Interviewer: What surface does this minibinder cover?

Designer: A largely helical face of a bacterial sulfotransferase domain-containing protein, where lysines and arginines lie among exposed aromatic rings. All structures and effects here come from comparing computer predictions, not from measurement.

Interviewer: The target sequence is: MVEVYFHVGLGKTGSKYLQFVFFPALKGVNYIHMTKYKKSKEIIKKAGEGKFLVSREFDRQFEREVKWFSSDFPDAGAIMVLRRHDEWILSQYKRFIKNGHRFSFDEFFNLNNTGFFRIEHMLFYKKIKFLERHFTKKPLVLLYDELRSNPKSFLDKIAAYTGTTYDKSRIKFSKKHTSYSEKQLKFIYVLSKHIDLVPGDSKIKKYLFVYPIRYPVLYLSKYVPDRFVPEVNFMPDRKKLEKIREFFKEDWEKCVDYVEHSNEVLFPH

The starting binder, our first incumbent, is: MNLDAFEFFQKLIEYVRSGDEDTRREALRLIKQFARSFDDPAEFFDLLDDFEDFFYEIGADDDLQYDFFRVFEGFDDFF

Structure prediction before any mutation:
Amino acid sequence: MVEVYFHVGLGKTGSKYLQFVFFPALKGVNYIHMTKYKKSKEIIKKAGEGKFLVSREFDRQFEREVKWFSSDFPDAGAIMVLRRHDEWILSQYKRFIKNGHRFSFDEFFNLNNTGFFRIEHMLFYKKIKFLERHFTKKPLVLLYDELRSNPKSFLDKIAAYTGTTYDKSRIKFSKKHTSYSEKQLKFIYVLSKHIDLVPGDSKIKKYLFVYPIRYPVLYLSKYVPDRFVPEVNFMPDRKKLEKIREFFKEDWEKCVDYVEHSNEVLFPH
Amino acid sequence: MNLDAFEFFQKLIEYVRSGDEDTRREALRLIKQFARSFDDPAEFFDLLDDFEDFFYEIGADDDLQYDFFRVFEGFDDFF
Repeated sequence: MVEVYFHVGLGKTGSKYLQFVFFPALKGVNYIHMTKYKKSKEIIKKAGEGKFLVSREFDRQFEREVKWFSSDFPDAGAIMVLRRHDEWILSQYKRFIKNGHRFSFDEFFNLNNTGFFRIEHMLFYKKIKFLERHFTKKPLVLLYDELRSNPKSFLDKIAAYTGTTYDKSRIKFSKKHTSYSEKQLKFIYVLSKHIDLVPGDSKIKKYLFVYPIRYPVLYLSKYVPDRFVPEVNFMPDRKKLEKIREFFKEDWEKCVDYVEHSNEVLFPH
Repeated sequence: MNLDAFEFFQKLIEYVRSGDEDTRREALRLIKQFARSFDDPAEFFDLLDDFEDFFYEIGADDDLQYDFFRVFEGFDDFF
């Protein structure tokens, strides 16, 4: 019979580490990488038996993709990693800056709900309940803070939930969680004011103008001495991030309570 | 590997535009070598996020993405 596990992200919660270091190292499961996600149901059905782990990161498409996967595998064990709201939205904003967008943070996200990213995209407890409605197994929900502070405990929970093992001596743990240095983002941000670095649909624009400029600037700028770094402030101040954190406090507390309760149910001491 | 960064981006562009398997294989070798030059594993995983965003932006098919990302699966050699 088929036993399926489905890692759903979220983005900016350490998924690349899981997808490229941890999941491939698991023993006792057939790992299907994100690039095979569209074919994952076909692969599993054709095999007809075995244990499978499918991984893909979702954000705005979360509900659509969960419905799509659960329609064939309602007994799958879902795995979701959460990051606190202010940290998560800042990481998303940095991604947009890196990709050539010159949004102010308020244009990107604000508590008046007029930004590119909306409050409803950040209701994480609703996502947990969505998993419970579409899968018969209780989902494993984990916190990104645990991956940073106690990675062995974090990884052991995934292994226990999936009934798999791994060689702990071969698994390296990162101490950092930041994606891009502020220096790299400042260079892209300043340049984007003068040159359109968003690729659009044109192949000529993409391959001859956007990518040959954006990527060298992004990666070479980390070697520029600090005295030559543009003085620009695209980052939200600490008070703005604190207000976001407070706005979502109840949602976060519900998520944390869920994680703690489900850990006791799934991994009794 | 500061000096590899320029070559990395030239090879990334060549990888995407080339139908030639030898060119793709050489580009992937250099990209993997560049990825190994990072002292911090977190910076390497940011690089993988960049590649995912890149492939989304160009509308890359699944086979192109698979060929690229499978090079980095099972990263014993990186750690």

Take A5->K/L48->Q. Binder A5 has no steady contact, while L48 rests against target K16 and F20. True or false: this variant is predicted to bind less tightly.

Designer: True, it binds less tightly in the model, with no reliable placement. Polar glutamine may suit that greasy contact poorly, though the lysine could contribute.

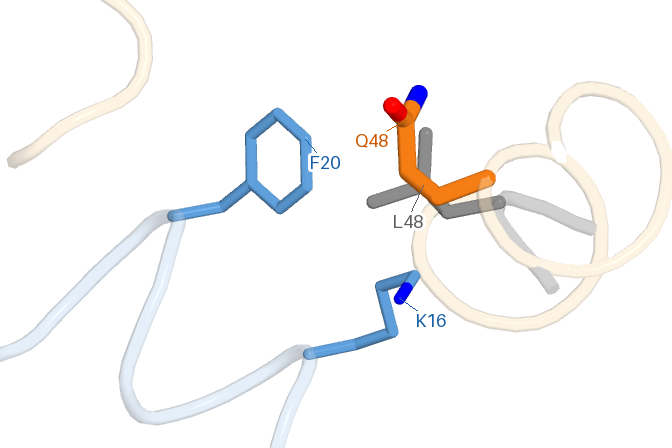
L48->Q beside target K16 and F20, with the old side chain gray, the new one orange and target residues blue. Each close-up shows one of several predicted models, with close polar atoms joined by dashes; only those that persist from model to model count as bonds in the text.

Interviewer: Next is R17->M/E52->D/E57->I/F69->I. In order, the old residues touch target Y207; K16 and M34; P199, K206, Y211 and R214; and F20 and H33 through T35. Would this strengthen the predicted grip?

Designer: No, it weakens it greatly, leaving no dependable pose. Isoleucine cannot keep binder E57's salt bridge to target R214, one of several possible causes.

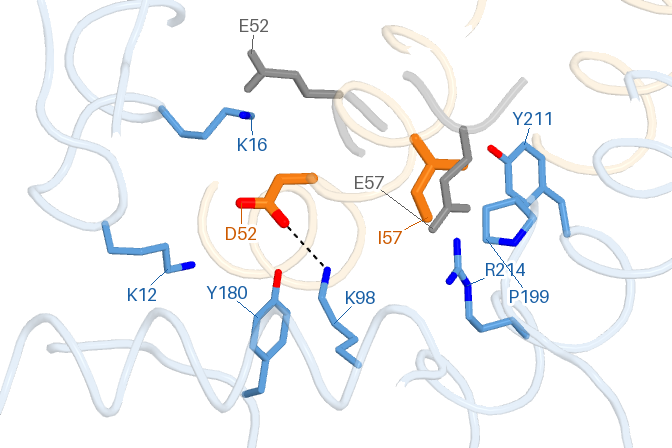
E57->I and E52->D with target K16, Y211 and R214.

Interviewer: In helix 3, binder A42 touches target K176, L47 touches Y219, E52 meets K16 and M34, and I58 meets Y207 and Y211. Does A42->L/L47->Y/E52->L/I58->A improve binding, or is it a liability?

Designer: It's a large predicted liability, and the placement is uncertain. Removing a salt bridge and shrinking a hydrophobic contact might both hurt.

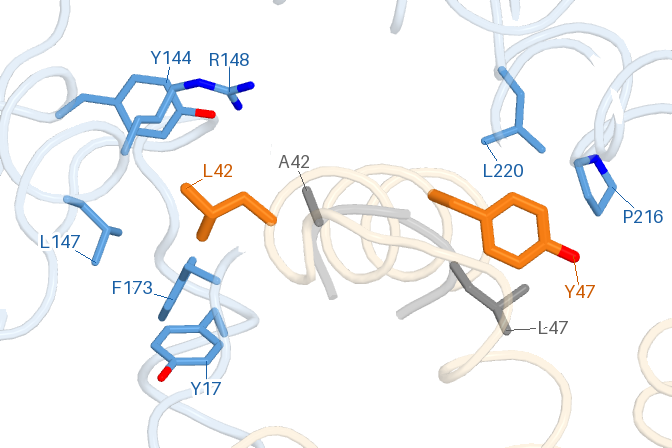
A42->L and L47->Y with target Y17, F173, P216 and L220.

Interviewer: Binder N2 hydrogen-bonds to target Y223, D40 pairs with K176, and L48 contacts K16 and F20. Is the binder improved by N2->L/D40->N/L48->Y?

Designer: It appears not; predicted binding worsens sharply, without a trustworthy pose. Two loop residues give up polar interactions, and tyrosine may fit leucine's space badly.

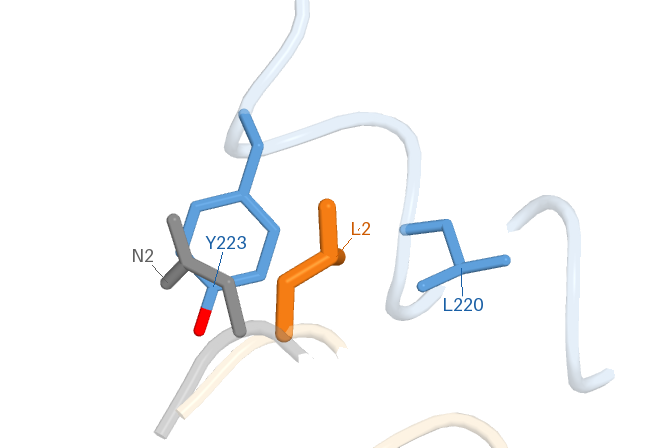
N2->L, overlaid on the earlier pose, near target L220 and Y223.

Interviewer: Now A5->P/P41->M. Binder A5 has no regular partner, and P41, in helix 3, only grazes target S174. True or false: this binds less tightly than the incumbent.

Designer: False; it is predicted to bind more tightly and becomes the incumbent. P5 lies against target Y219 and L220, and M41 against Y17 and S174, although binder N2 leaves Y223. Added nonpolar contact at either site probably helps.

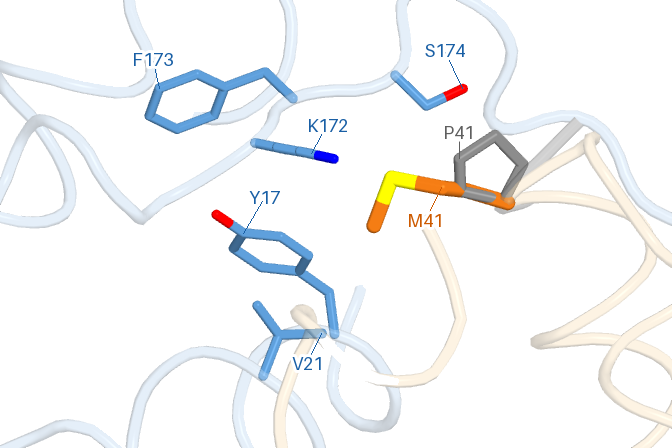
P41->M with target Y17, F173 and S174.

Interviewer: Binder A42 touches target K176, while E73, in helix 4, touches P24 and hydrogen-bonds to H33. Would A42->D/E73->M strengthen the grip?

Designer: No, the modelled grip is far weaker, with no clear arrangement. Losing the hydrogen bond or accommodating a new charge could be costly.

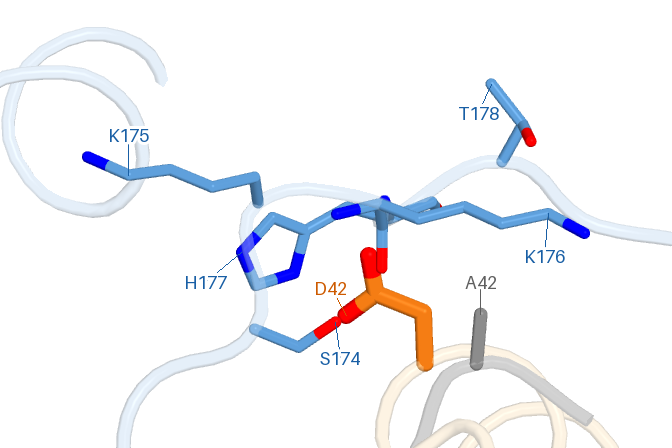
A42->D, overlaid on the earlier pose, beside target S174 through T178.

Interviewer: Binder F45 sits against target K16, Y17 and V21, and I58 against Y207 and Y211. Does F45->D/I58->M improve binding, or is it a liability?

Designer: It's a severe liability in the prediction, and no convincing pose emerges. I suspect the cost of burying a carboxylate where a ring was, but that change isn't isolated.

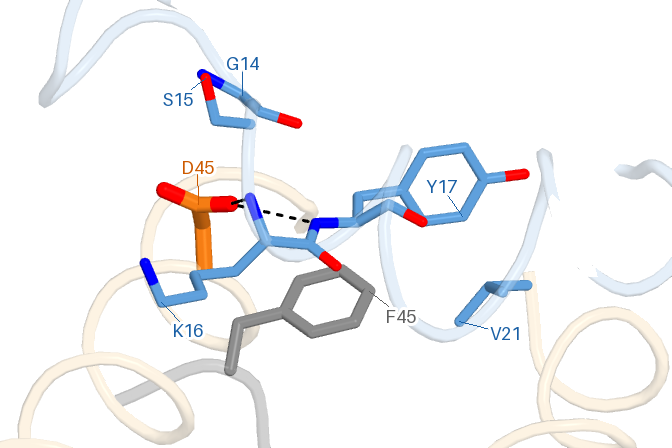
F45->D with target K16, Y17 and V21.

Interviewer: Binder M41 touches target Y17 and S174, and I58 touches Y207 and Y211. E52 and D62 form salt bridges to target K16 and K38. Is the binder improved by M41->F/E52->K/I58->L/D62->N?

Designer: It appears not; computed binding is much worse and the contacts are unresolved. Reversing one charge and erasing another beside lysines is a plausible cause.

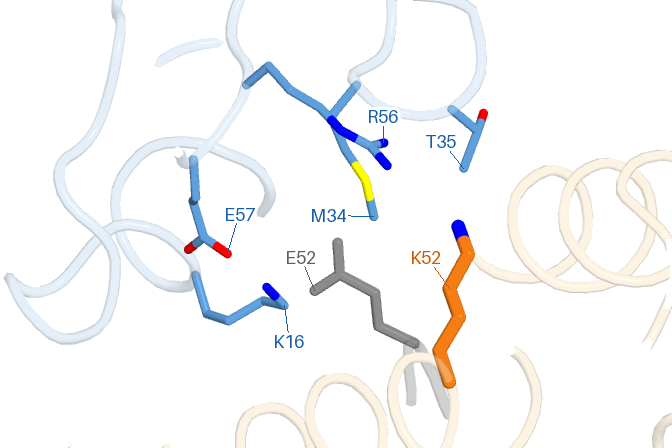
E52->K, overlaid on the earlier pose, near target K16, R56 and E57.

Interviewer: F45->M/F54->L replaces two binder rings, one on target K16, Y17 and V21, the other on Y211 and Y215. True or false: it binds less tightly.

Designer: True, far less tightly by prediction, with no settled placement. Both replacements are hydrophobic, so ring size or shape seems to matter at one site or both.

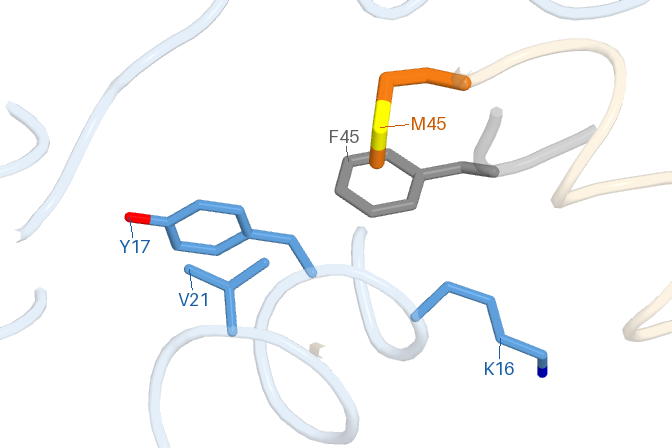
F45->M, overlaid on the earlier pose, with target K16, Y17 and V21.

Interviewer: Binder R17 touches target Y207, I58 touches Y207 and Y211, and loop residue G74 shares a backbone hydrogen bond with F20. Would R17->Q/I58->T/G74->N strengthen the grip?

Designer: Yes, it strengthens predicted binding, and all three carry forward. Q17 and T58 keep those tyrosine contacts, while N74 has no steady partner. Binder I13 gains target Y211 and P212, and F75 gains K172, though some contacts go, including D40's salt bridge. The helices may sit better, but the contacts offer no clear explanation.

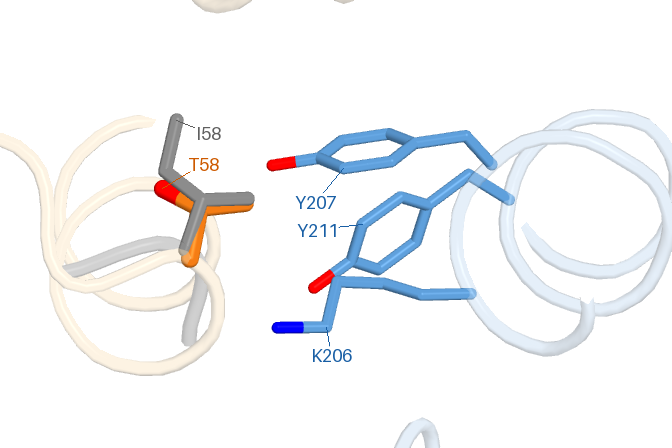
I58->T with target K206, Y207 and Y211.

Interviewer: On this incumbent, binder A42 touches target H177 and E73 has no lasting contact. Does A42->D/E73->M improve binding here, or is it a liability?

Designer: It's again a large predicted liability, with an uncertain pose. E73 has no hydrogen bond to lose this time, so that explanation looks insufficient.

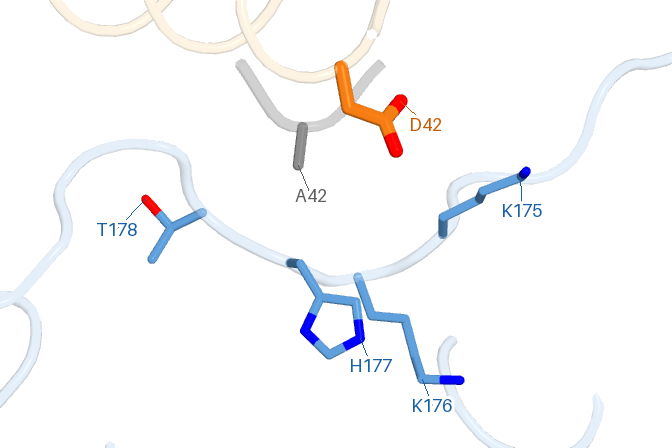
A42->D, overlaid on the earlier pose, beside target K175 through T178.

Interviewer: Binder P5 contacts target L220; M41 contacts Y17, F173 and S174; and L47 contacts Y219. Is the binder improved by P5->H/M41->Y/L47->F?

Designer: It appears not; modelled binding falls steeply. H5 keeps target L220, but Y41 meets K172 and S174, leaving Y17 and F173, and F47 merely brushes Y219. The bulkier rings may fit these sites poorly.

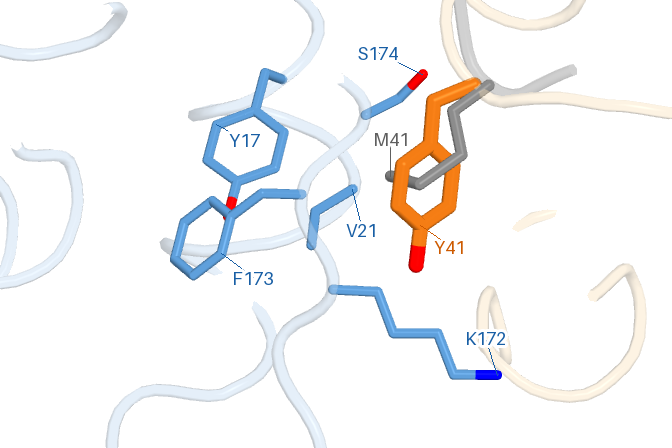
M41->Y with target Y17, K172, F173 and S174.

Interviewer: Consider F9->A/F38->L/A42->D/Y66->E. Binder F9 touches target Y215 and Y219, F38 touches Y219, A42 touches H177, and Y66 touches H33 and K36. True or false: this binds less tightly.

Designer: False; predicted binding is tighter, making this the incumbent. D42 hydrogen-bonds to target S174 and the backbone of H177 and T178, and E66 forms a salt bridge with K39. A9 touches target P216, L38 skims K222, and binder F8 and L12 reach Y219 and Y215, perhaps compensating for F9's ring. The new polar bonds probably help. D42 evidently fits here, so its earlier setbacks may reflect E73->M or the surrounding sequence.

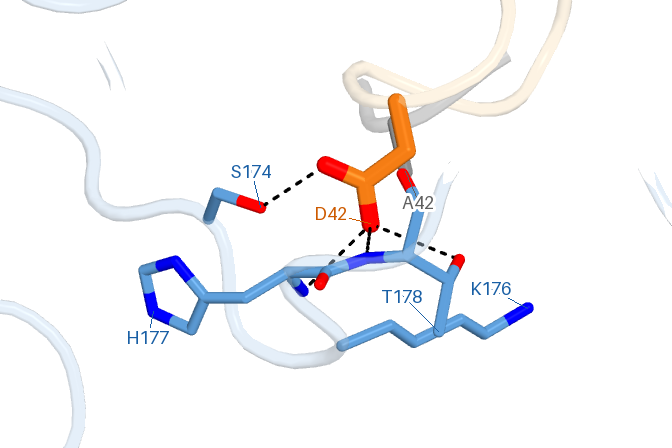
A42->D with target S174, K176, H177 and T178.

Interviewer: Binder L47 rests on target Y219, and E73 on H33. Would L47->F/E73->M strengthen the grip?

Designer: No, it weakens the expected grip. F47 keeps target Y219, and M73 spreads across F20, Y31 and H33. Those broader contacts don't explain the decline.

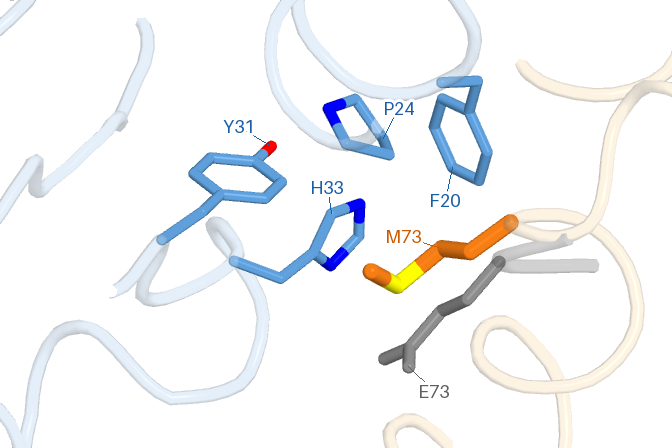
E73->M with target F20, P24, Y31 and H33.

Interviewer: Binder N2 and K11 make no sustained contact with the target. Does N2->P/K11->A improve binding, or is it a liability?

Designer: Neither; it's predicted to be about neutral, so the incumbent stays. Neither replacement engages the target, which probably explains it.

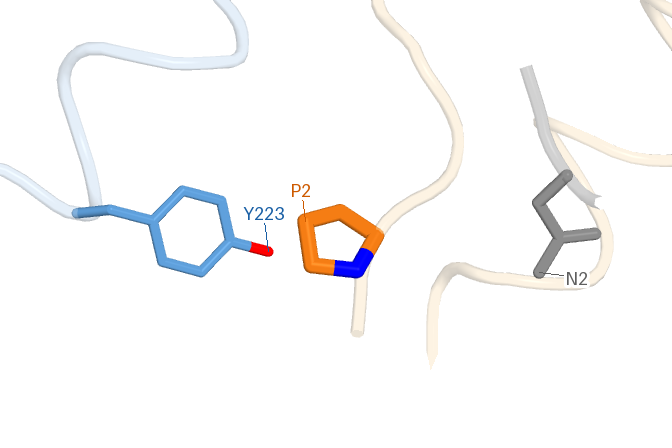
N2->P near target Y223, with the old binder overlaid on the new pose.

Interviewer: Binder L47 and E73 still touch target Y219 and H33, while R70 has no steady partner. Is the binder improved by L47->F/R70->K/E73->M?

Designer: It appears not; predicted binding worsens. F47 stays on target Y219, K70 remains free, and M73 touches F20, P24, Y31 and H33. The recurring pair is the likely cause, though neither member is tested alone.

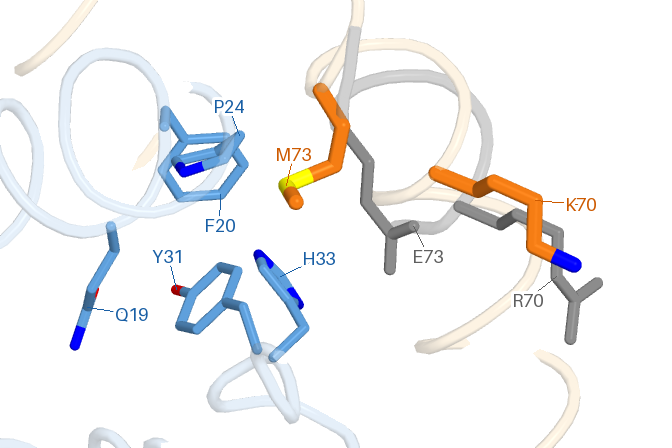
E73->M and R70->K with target F20, P24, Y31 and H33.

Interviewer: Which design is best overall?

Designer: The one combining the steps A5->P/P41->M, R17->Q/I58->T/G74->N and F9->A/F38->L/A42->D/Y66->E. It is predicted to bind far better than the start, with a confidently modelled interface.

Its sequence is: MNLDPFEFAQKLIEYVQSGDEDTRREALRLIKQFARSLDDMDEFFDLLDDFEDFFYETGADDDLQEDFFRVFENFDDFF

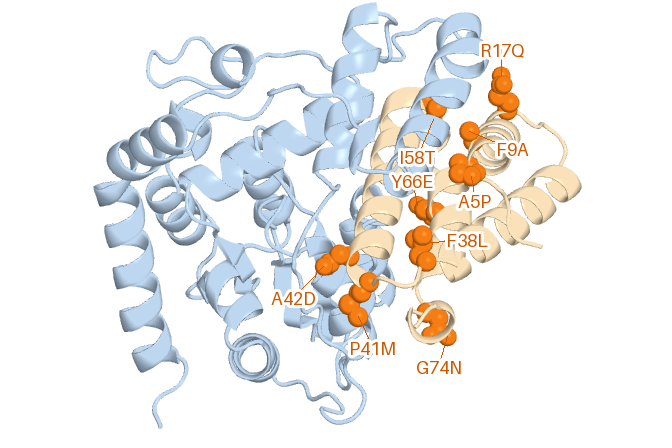
The final complex, with the target pale blue, the binder pale orange and side chains differing from the start as orange spheres.

Interviewer: What does this target want from a binder?

Designer: The predictions favor an acidic helix 3 facing the target's basic residues. Binder D49 pairs with target K12 and K16, E52 with K16, D50 with K98, D53 with R95 and K98, and E57 with R214. Binder D42 can hydrogen-bond to the target loop around H177, while D62, D63 and E66 in helix 4 meet target K38 and K39.

They also favor well-fitted hydrophobic groups around those charges: binder F45 and M41 on target Y17, L48 and F69 on F20, F54 on Y211 and Y215, and P5 and L47 on Y219. Small side chains can serve at binder positions 9 and 58.

They disfavor combinations that strip those acids, replace the binder's rings at 45, 54 or 69, put polar groups at 48 or aromatics at 41 or 47, or include E73->M. Every step changes several residues, so each single-position preference remains an inference.